Mutating a minibinder against a bacterial SMI1/KNR4 family protein

This site on a bacterial SMI1/KNR4 family protein poses a mixed chemical problem: a strand edge offers backbone hydrogen bonds, while the surface beside it mingles aromatic and aliphatic side chains with polar ones. A binder has to cover the greasy parts without stranding polar groups away from water. All structures and binding effects here are computed estimates, and only experiments could confirm them.

Target sequence: MPFAQTGAGDHYCFFASGQHDGEMPVVLLWHDQDEARYLAKNLQDFIFHMLLNSMADQDTYNEVSDGEFREQLEKTMLTHARYLTPEQAQVLQTLLSRDIIDYEVALPKGRREAHRGLLTDTELASLRDELIPYDKFDHCFAYSTAS

Starting binder, 90 residues: SEERRRRVELFRRVSRALSRLRESGEIRSAEDAASVIQREFGLTPEEFLDLLIEYANHPEESGSDSEFGFVFFYSFFGLLFPLLPFLAFQ

Predicted structure:
Amino acid sequence: MPFAQTGAGDHYCFFASGQHDGEMPVVLLWHDQDEARYLAKNLQDFIFHMLLNSMADQDTYNEVSDGEFREQLEKTMLTHARYLTPEQAQVLQTLLSRDIIDYEVALPKGRREAHRGLLTDTELASLRDELIPYDKFDHCFAYSTAS
Amino acid sequence: SEERRRRVELFRRVSRALSRLRESGEIRSAEDAASVIQREFGLTPEEFLDLLIEYANHPEESGSDSEFGFVFFYSFFGLLFPLLPFLAFQ
Repeated sequence: MPFAQTGAGDHYCFFASGQHDGEMPVVLLWHDQDEARYLAKNLQDFIFHMLLNSMADQDTYNEVSDGEFREQLEKTMLTHARYLTPEQAQVLQTLLSRDIIDYEVALPKGRREAHRGLLTDTELASLRDELIPYDKFDHCFAYSTAS
Repeated sequence: SEERRRRVELFRRVSRALSRLRESGEIRSAEDAASVIQREFGLTPEEFLDLLIEYANHPEESGSDSEFGFVFFYSFFGLLFPLLPFLAFQ
């Protein structure tokens, strides 16, 4: 099942003390660095972003066929679509109707990696910036758990 | 409302328990967390997702948690987003 649950020990959290205008940010906590990274302004946008990421990358499900990939995405939509805005859900349903494509992702130091998905990393970034804009996205900050 | 306060508090209790058990090494996977949630709190993964959404949508009540800064829900995400968040952030 998900090997990521035992990966680097990273955690998804609400950042309650970072609330702004009634929005409770979702952050990724690094277990061994006392650092957090902003992922979304709220849980709804986080769910949408993670579904977009899943649709862009068949390897999310570790060596599944094209048919298994679609099946997993459809199951996830059935369990999560009700928590999305109608616009967010519509965009994801439209993406699910696409053909799976091959594309390349640019990596650090000029390396490239082959991916398969329903959209490219470039289109994913464009949709994220259009539909769930977040000025703090991917910014890191240090924290302390001592009280 | 009183019902909403009870559900927010229930989520806090689950979150604190998961955080404690993860810190002690007793939980290492989303399956472990789901087992604890079901065994200790009598909640299905879908019921816990409903609590999570409600907690997130009522920041006026959840905002009182600011002293700790973070409220963990990552242990449940193996059922919500099995492999997705880890791979997407490489």

At the start, binder residues 69 to 73 pair with the target strand running from Tyr12 toward Ala16. The binder's third helix lies across target Phe14, Leu43 and Tyr83. This design is the first running best.

Against the running best, Leu49Met likely ties on binding. Leu49, in the third helix, rests on target Tyr83, and methionine keeps that contact while reaching Ile47. Either flexible hydrophobic side chain seems adequate, and leucine stays.

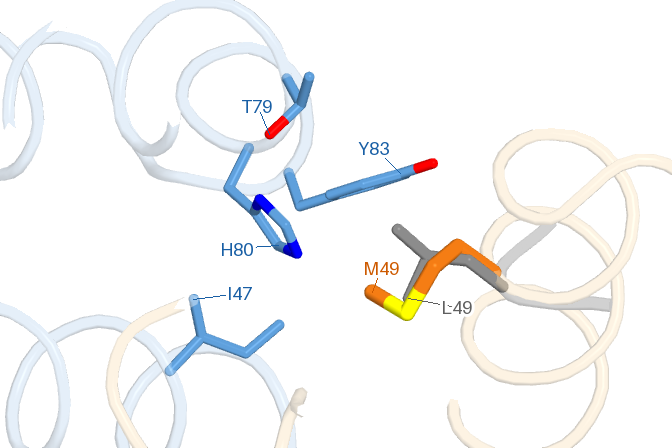
Leu49Met near target Ile47 and Tyr83, with the old side chain gray, the new one orange and target residues blue. Throughout, dashed lines are the polar contacts of just the one model drawn; the text follows the consensus of the predictions, so the two can differ.

A quick pass on Leu87Ala predicts no change in binding. This tail leucine has no steady target contact, and alanine only grazes target Pro2 and Gln5. The pose shifts, bringing binder Phe77 onto target Met50 and binder Phe86 onto target Gln5, without net benefit.

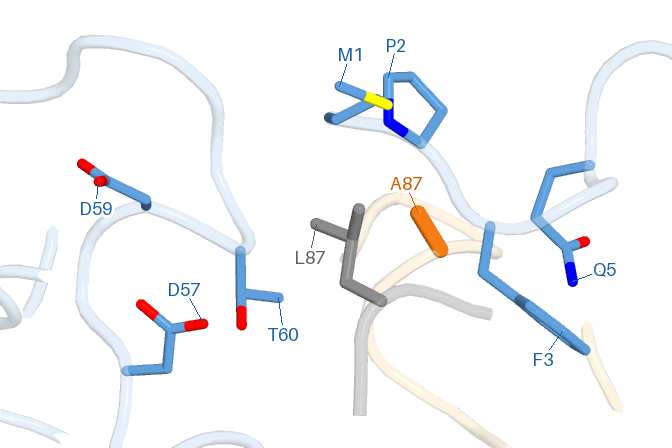
Leu87Ala with target Pro2, Gln5 and Thr60.

The modelled interaction between the target and the Leu87Phe variant is essentially unaffected. The ring finds target Met50 in a shifted pose. With small and large side chains faring alike, position 87 appears to contribute little, and leucine remains.

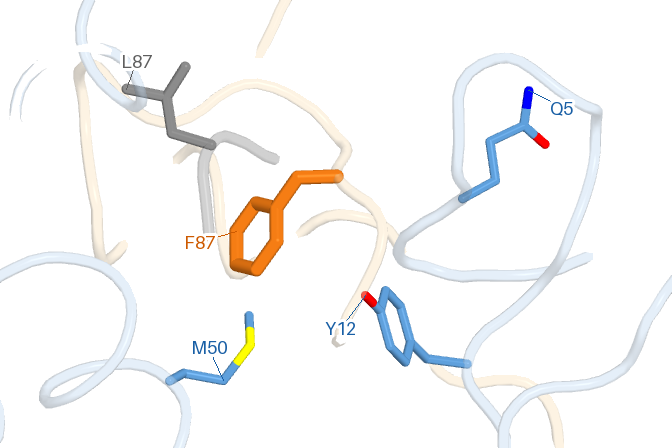
Leu87Phe with target Gln5, Tyr12 and Met50, the old binder laid onto the new pose.

The binder bearing Phe72Trp is predicted to engage the target about as tightly as the running best does. Phe72, on the binder's strand, lies against target His11, Cys13 and Leu29. Tryptophan loses Leu29 as the pose moves, so its larger ring buys nothing and is not kept.

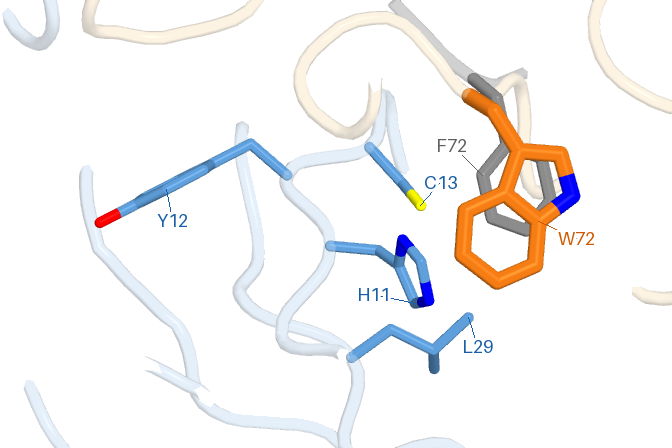
Phe72Trp with target His11, Cys13 and Leu29.

Phe72Leu/Tyr74Glu is computed to be binding-neutral. Leu72 also gives up target Leu29. In the following loop, Glu74 retains tyrosine's contact with target His11, hydrogen-bonds to it and reaches Ala4. The pose shifts, and binder Arg22 lets go of target His11. Gains and losses may cancel, and neither mutation is retained.

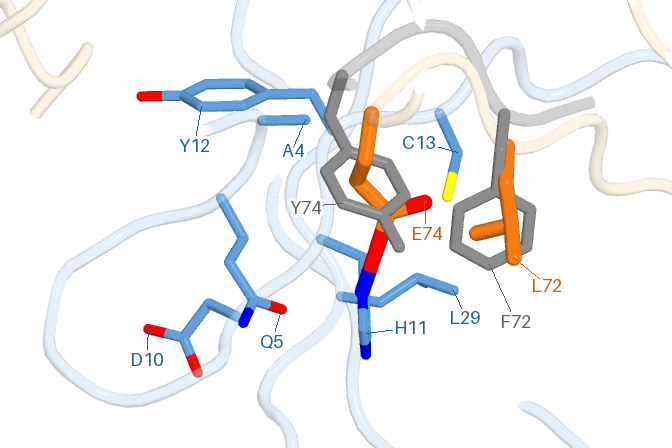
Phe72Leu/Tyr74Glu with target Ala4, His11, Cys13 and Leu29.

Against the running best, Ala56Arg/Phe73Tyr likely loses heavily on binding. Helical Ala56 sits against target Phe14 and Leu43, while Phe73 nestles among target Tyr12, Cys13, Phe14, Val26 and Leu43. The mutant has no reliable docked arrangement to inspect. A long charged side chain or an added hydroxyl could be costly in such greasy surroundings, but the blame cannot be divided. Both are dropped.

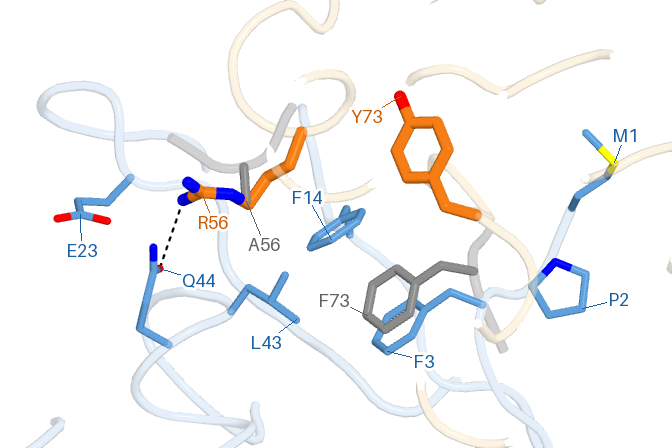
Ala56Arg/Phe73Tyr with target Phe14, Glu23, Leu43 and Gln44.

A quick pass on Glu31Tyr suggests no effect on predicted binding. Neither side chain at this position in the second helix holds a target contact. Binder Phe81 newly touches target His80, but the starting design remains the running best.

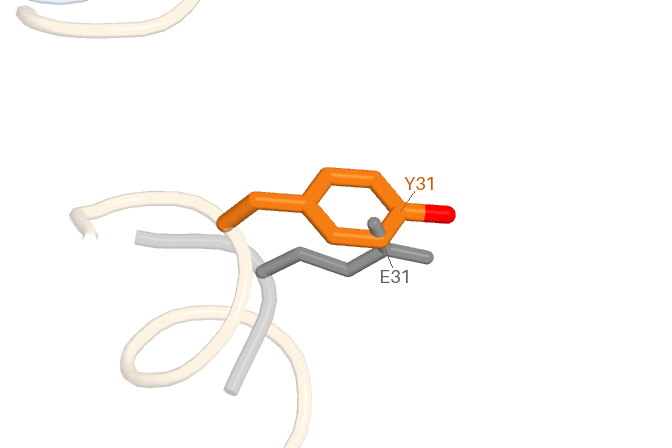
Glu31Tyr, with no target residue close enough to draw.

The modelled interaction between the target and the Ala56Asn variant benefits. Asparagine preserves alanine's contacts with target Phe14 and Leu43, adds Asn42, and hydrogen-bonds to the backbone of Met24 and Leu43. A short amide apparently satisfies main-chain groups that a methyl cannot. The pose shifts, costing the hydrogen bond from binder Arg22 to target His11 and the contact of binder Leu52 with target Leu43. This mutant becomes the running best.

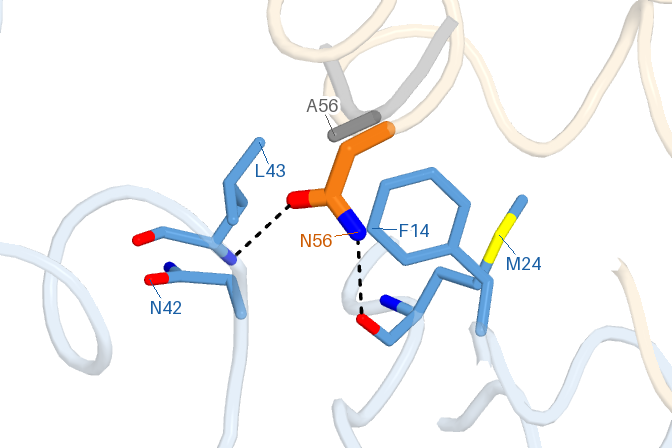
Ala56Asn with target Phe14, Met24, Asn42 and Leu43.

The binder bearing Leu52Met/Phe72Ser is predicted to engage the target more tightly than the running best does. In the third helix, Leu52 now touches only target Phe14, whereas methionine spans Phe14 and Leu43. Ser72 surrenders the ring's packing and merely brushes target His11, Tyr12 and Cys13. Binder Phe73, Phe77 and Leu80 gain contacts with target Phe46, Tyr12 and Ile47, respectively. Neither mutation can be credited alone, though position 72 evidently does not need a ring. Both are carried forward.

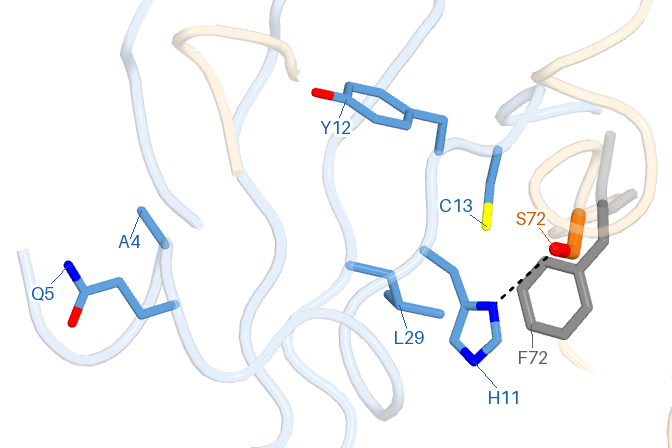
Phe72Ser with target His11, Tyr12, Cys13 and Leu29.

Met52Leu/Asn56Gln/Glu60Asn/Phe68Leu is a large loss for predicted binding. Leu52 touches the same target residues as methionine. Gln56, one methylene longer than asparagine, keeps the hydrogen bond to the target's Leu43 backbone but trades the one to Met24 for one to Gln44. In the loop, Asn60 loses a faint contact with target Gln19, while Leu68 keeps target Thr145 and adds Phe3. Binder Glu46 also leaves target Arg82. Disturbed amide geometry at 56 is a plausible cause, but it is not isolated, and the whole set is discarded.

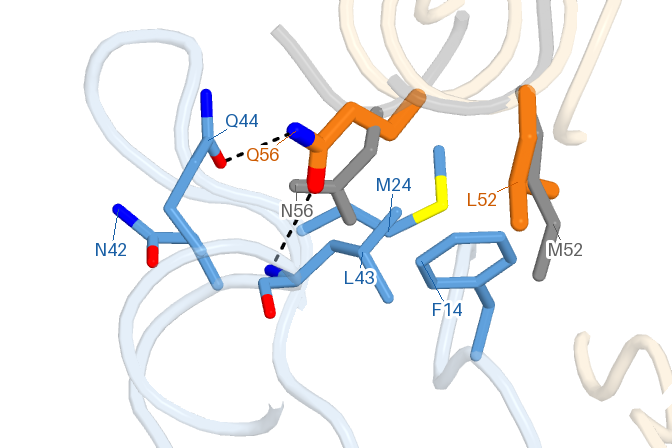
Asn56Gln and Met52Leu with target Phe14, Met24, Leu43 and Gln44.

Against the running best, Phe86Gln likely ties on binding. The tail phenylalanine has no stable partner in this pose, and glutamine only skims target Tyr12 and Thr60. Binder Leu80 and Phe81 slip off target Ile47 at no evident cost. Phenylalanine stays.

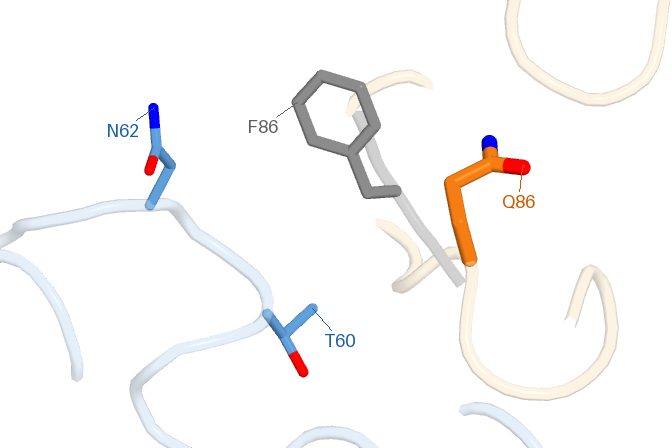
Phe86Gln with target Thr60 and Asn62.

A quick pass on Val71Ala indicates that it hurts predicted binding. Both residues make the strand's backbone hydrogen bond with target Phe14, but only valine also packs against it. Losing that packing, along with valine's preference for strands, probably explains the drop. Valine is retained.

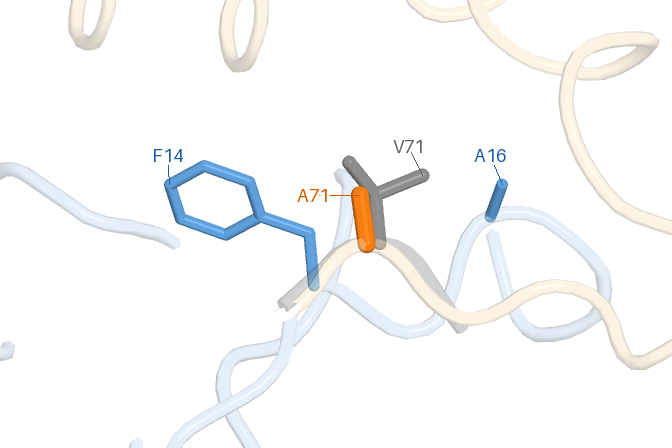
Val71Ala with target Phe14 and Ala16.

The modelled interaction between the target and the Gly69Pro/Tyr74Ser/Leu83Gly/Pro85Phe variant benefits. Pro69, just before the binder's strand, keeps glycine's backbone hydrogen bonds with target Ala16 and Ser17, adds packing on Phe15 and may stiffen the loop. Ser74 exchanges tyrosine's contact with target His11 for hydrogen bonds to Gln5 and the Tyr12 backbone, extending the strand pairing. In the tail, Gly83 gives up leucine's packing on target Lys75 and Thr76. Phe85 replaces proline's contact with target Tyr61 with one to Asn62 and pairs with the Thr60 backbone. The added main-chain bonding may drive the gain, but credit belongs to the set, which becomes the running best.

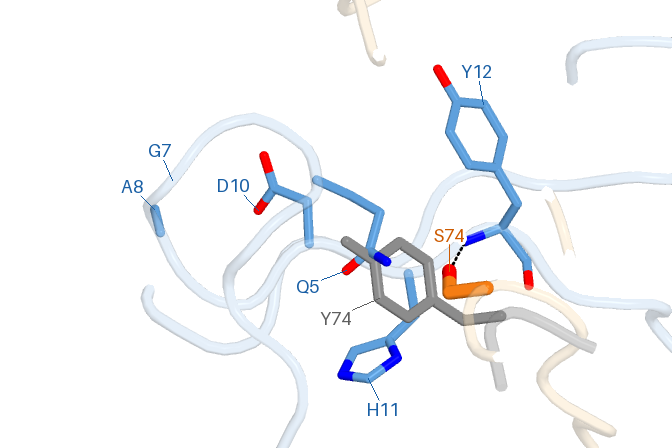
Tyr74Ser with target Gln5, His11 and Tyr12.

The binder bearing Leu49Met/Val71Ile is predicted to engage the target less tightly than the running best does. Met49 firms up a weak contact with target Tyr83. Ile71 packs on target Phe14, where valine in this pose makes only the backbone bond. However, binder Pro69 loses its hydrogen bond with target Ser17, and binder Phe86 leaves target Ala4. The pair is not kept.

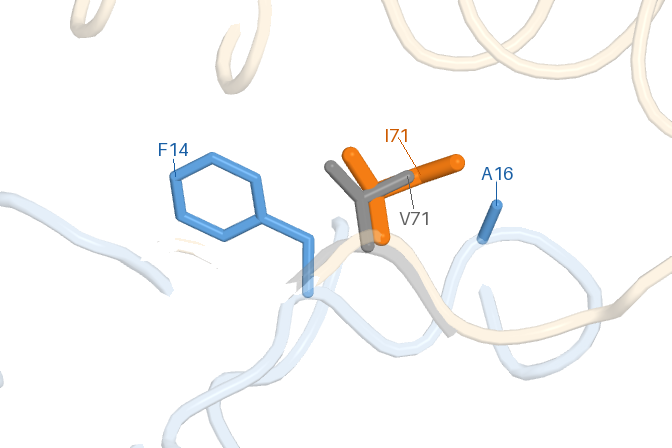
Val71Ile with target Phe14 and Ala16.

Val71Ile alone is also a loss for predicted binding. The same packing on target Phe14 appears and the same contacts with Ser17 and Ala4 vanish, so isoleucine suffices to explain the preceding result. Its extra carbon may nudge the neighbouring loop out of place. With alanine also disfavored, valine looks like the best-fitting size.

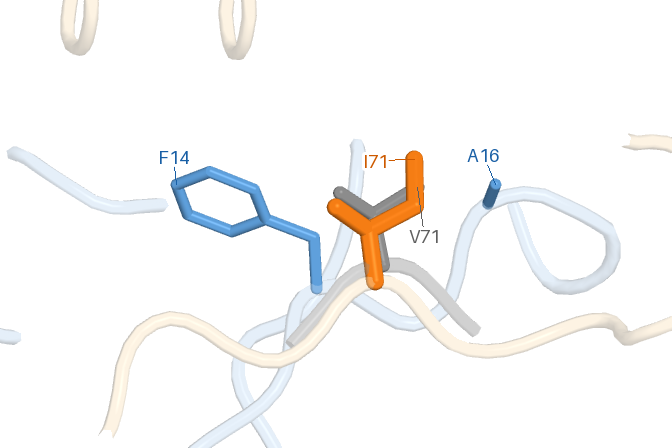
Val71Ile, as a single mutation, with target Phe14 and Ala16.

Against the running best, Asp50Gln/Phe68Ile likely loses on binding. Asp50, in the third helix, forms a salt bridge with target Arg82 and a hydrogen bond to Tyr83, whereas neutral glutamine only grazes Tyr83. Ile68 loses the ring's contact with target Leu29, and binder Pro69 comes off target Phe15. Either the lost charge pair or the loosened loop could be responsible, and neither mutation is kept.

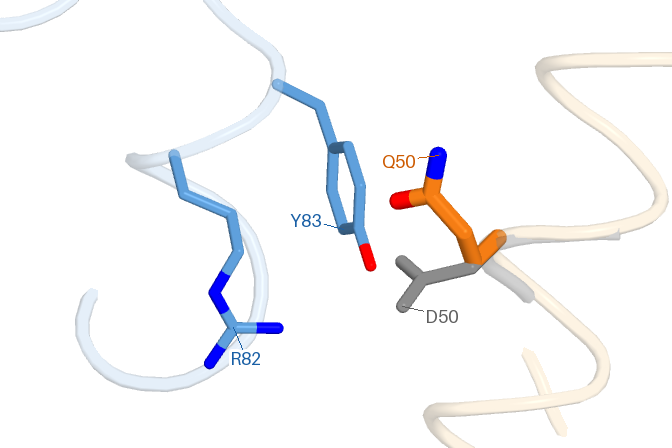
Asp50Gln with target Arg82 and Tyr83.

The overall best design carries Leu52Met/Ala56Asn/Gly69Pro/Phe72Ser/Tyr74Ser/Leu83Gly/Pro85Phe. It is predicted to bind far better than the start, with a confidently modelled interface.

Final binder: SEERRRRVELFRRVSRALSRLRESGEIRSAEDAASVIQREFGLTPEEFLDLMIEYNNHPEESGSDSEFPFVSFSSFFGLLFPGLFFLAFQ

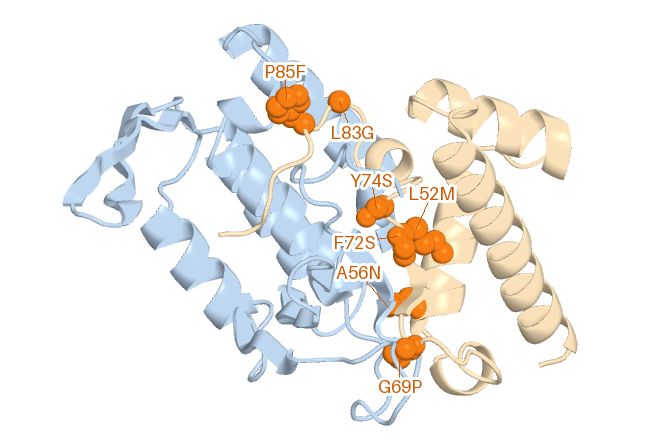
The whole final complex, with the target pale blue, the binder pale orange and side chains that differ from the start as orange spheres.

The predictions favor a binder that pairs its backbone with the target's strand edge through positions 69 to 74. Valine suits 71, with both smaller and larger replacements disfavored. Phe70 covers target Cys13, Phe15, Val27, Leu29, Phe141 and Tyr143, and Phe73 covers Tyr12, Phe14, Val26 and Phe46. Proline at 69 and small polar serines at 72 and 74 fit well, although each arrived alongside other mutations.

On the binder's third helix, the models favor hydrophobic Met52, Ile53 and Tyr55 over the patch around target Phe14 and Leu43, and acidic Glu46 and Asp50 opposite target Arg82. The clearest single gain is the short amide of Asn56, which reaches the target's backbone. Beyond the strand, binder Phe77 and Phe81 cover target Phe46 and Met50, while positions 31, 49, 86 and 87 tolerate the swaps tried. Longer side chains at 56, a hydroxyl on the ring at 73, aliphatic replacements at 68 and a neutral residue at 50 are best avoided, with the caveat that each lost only in combination.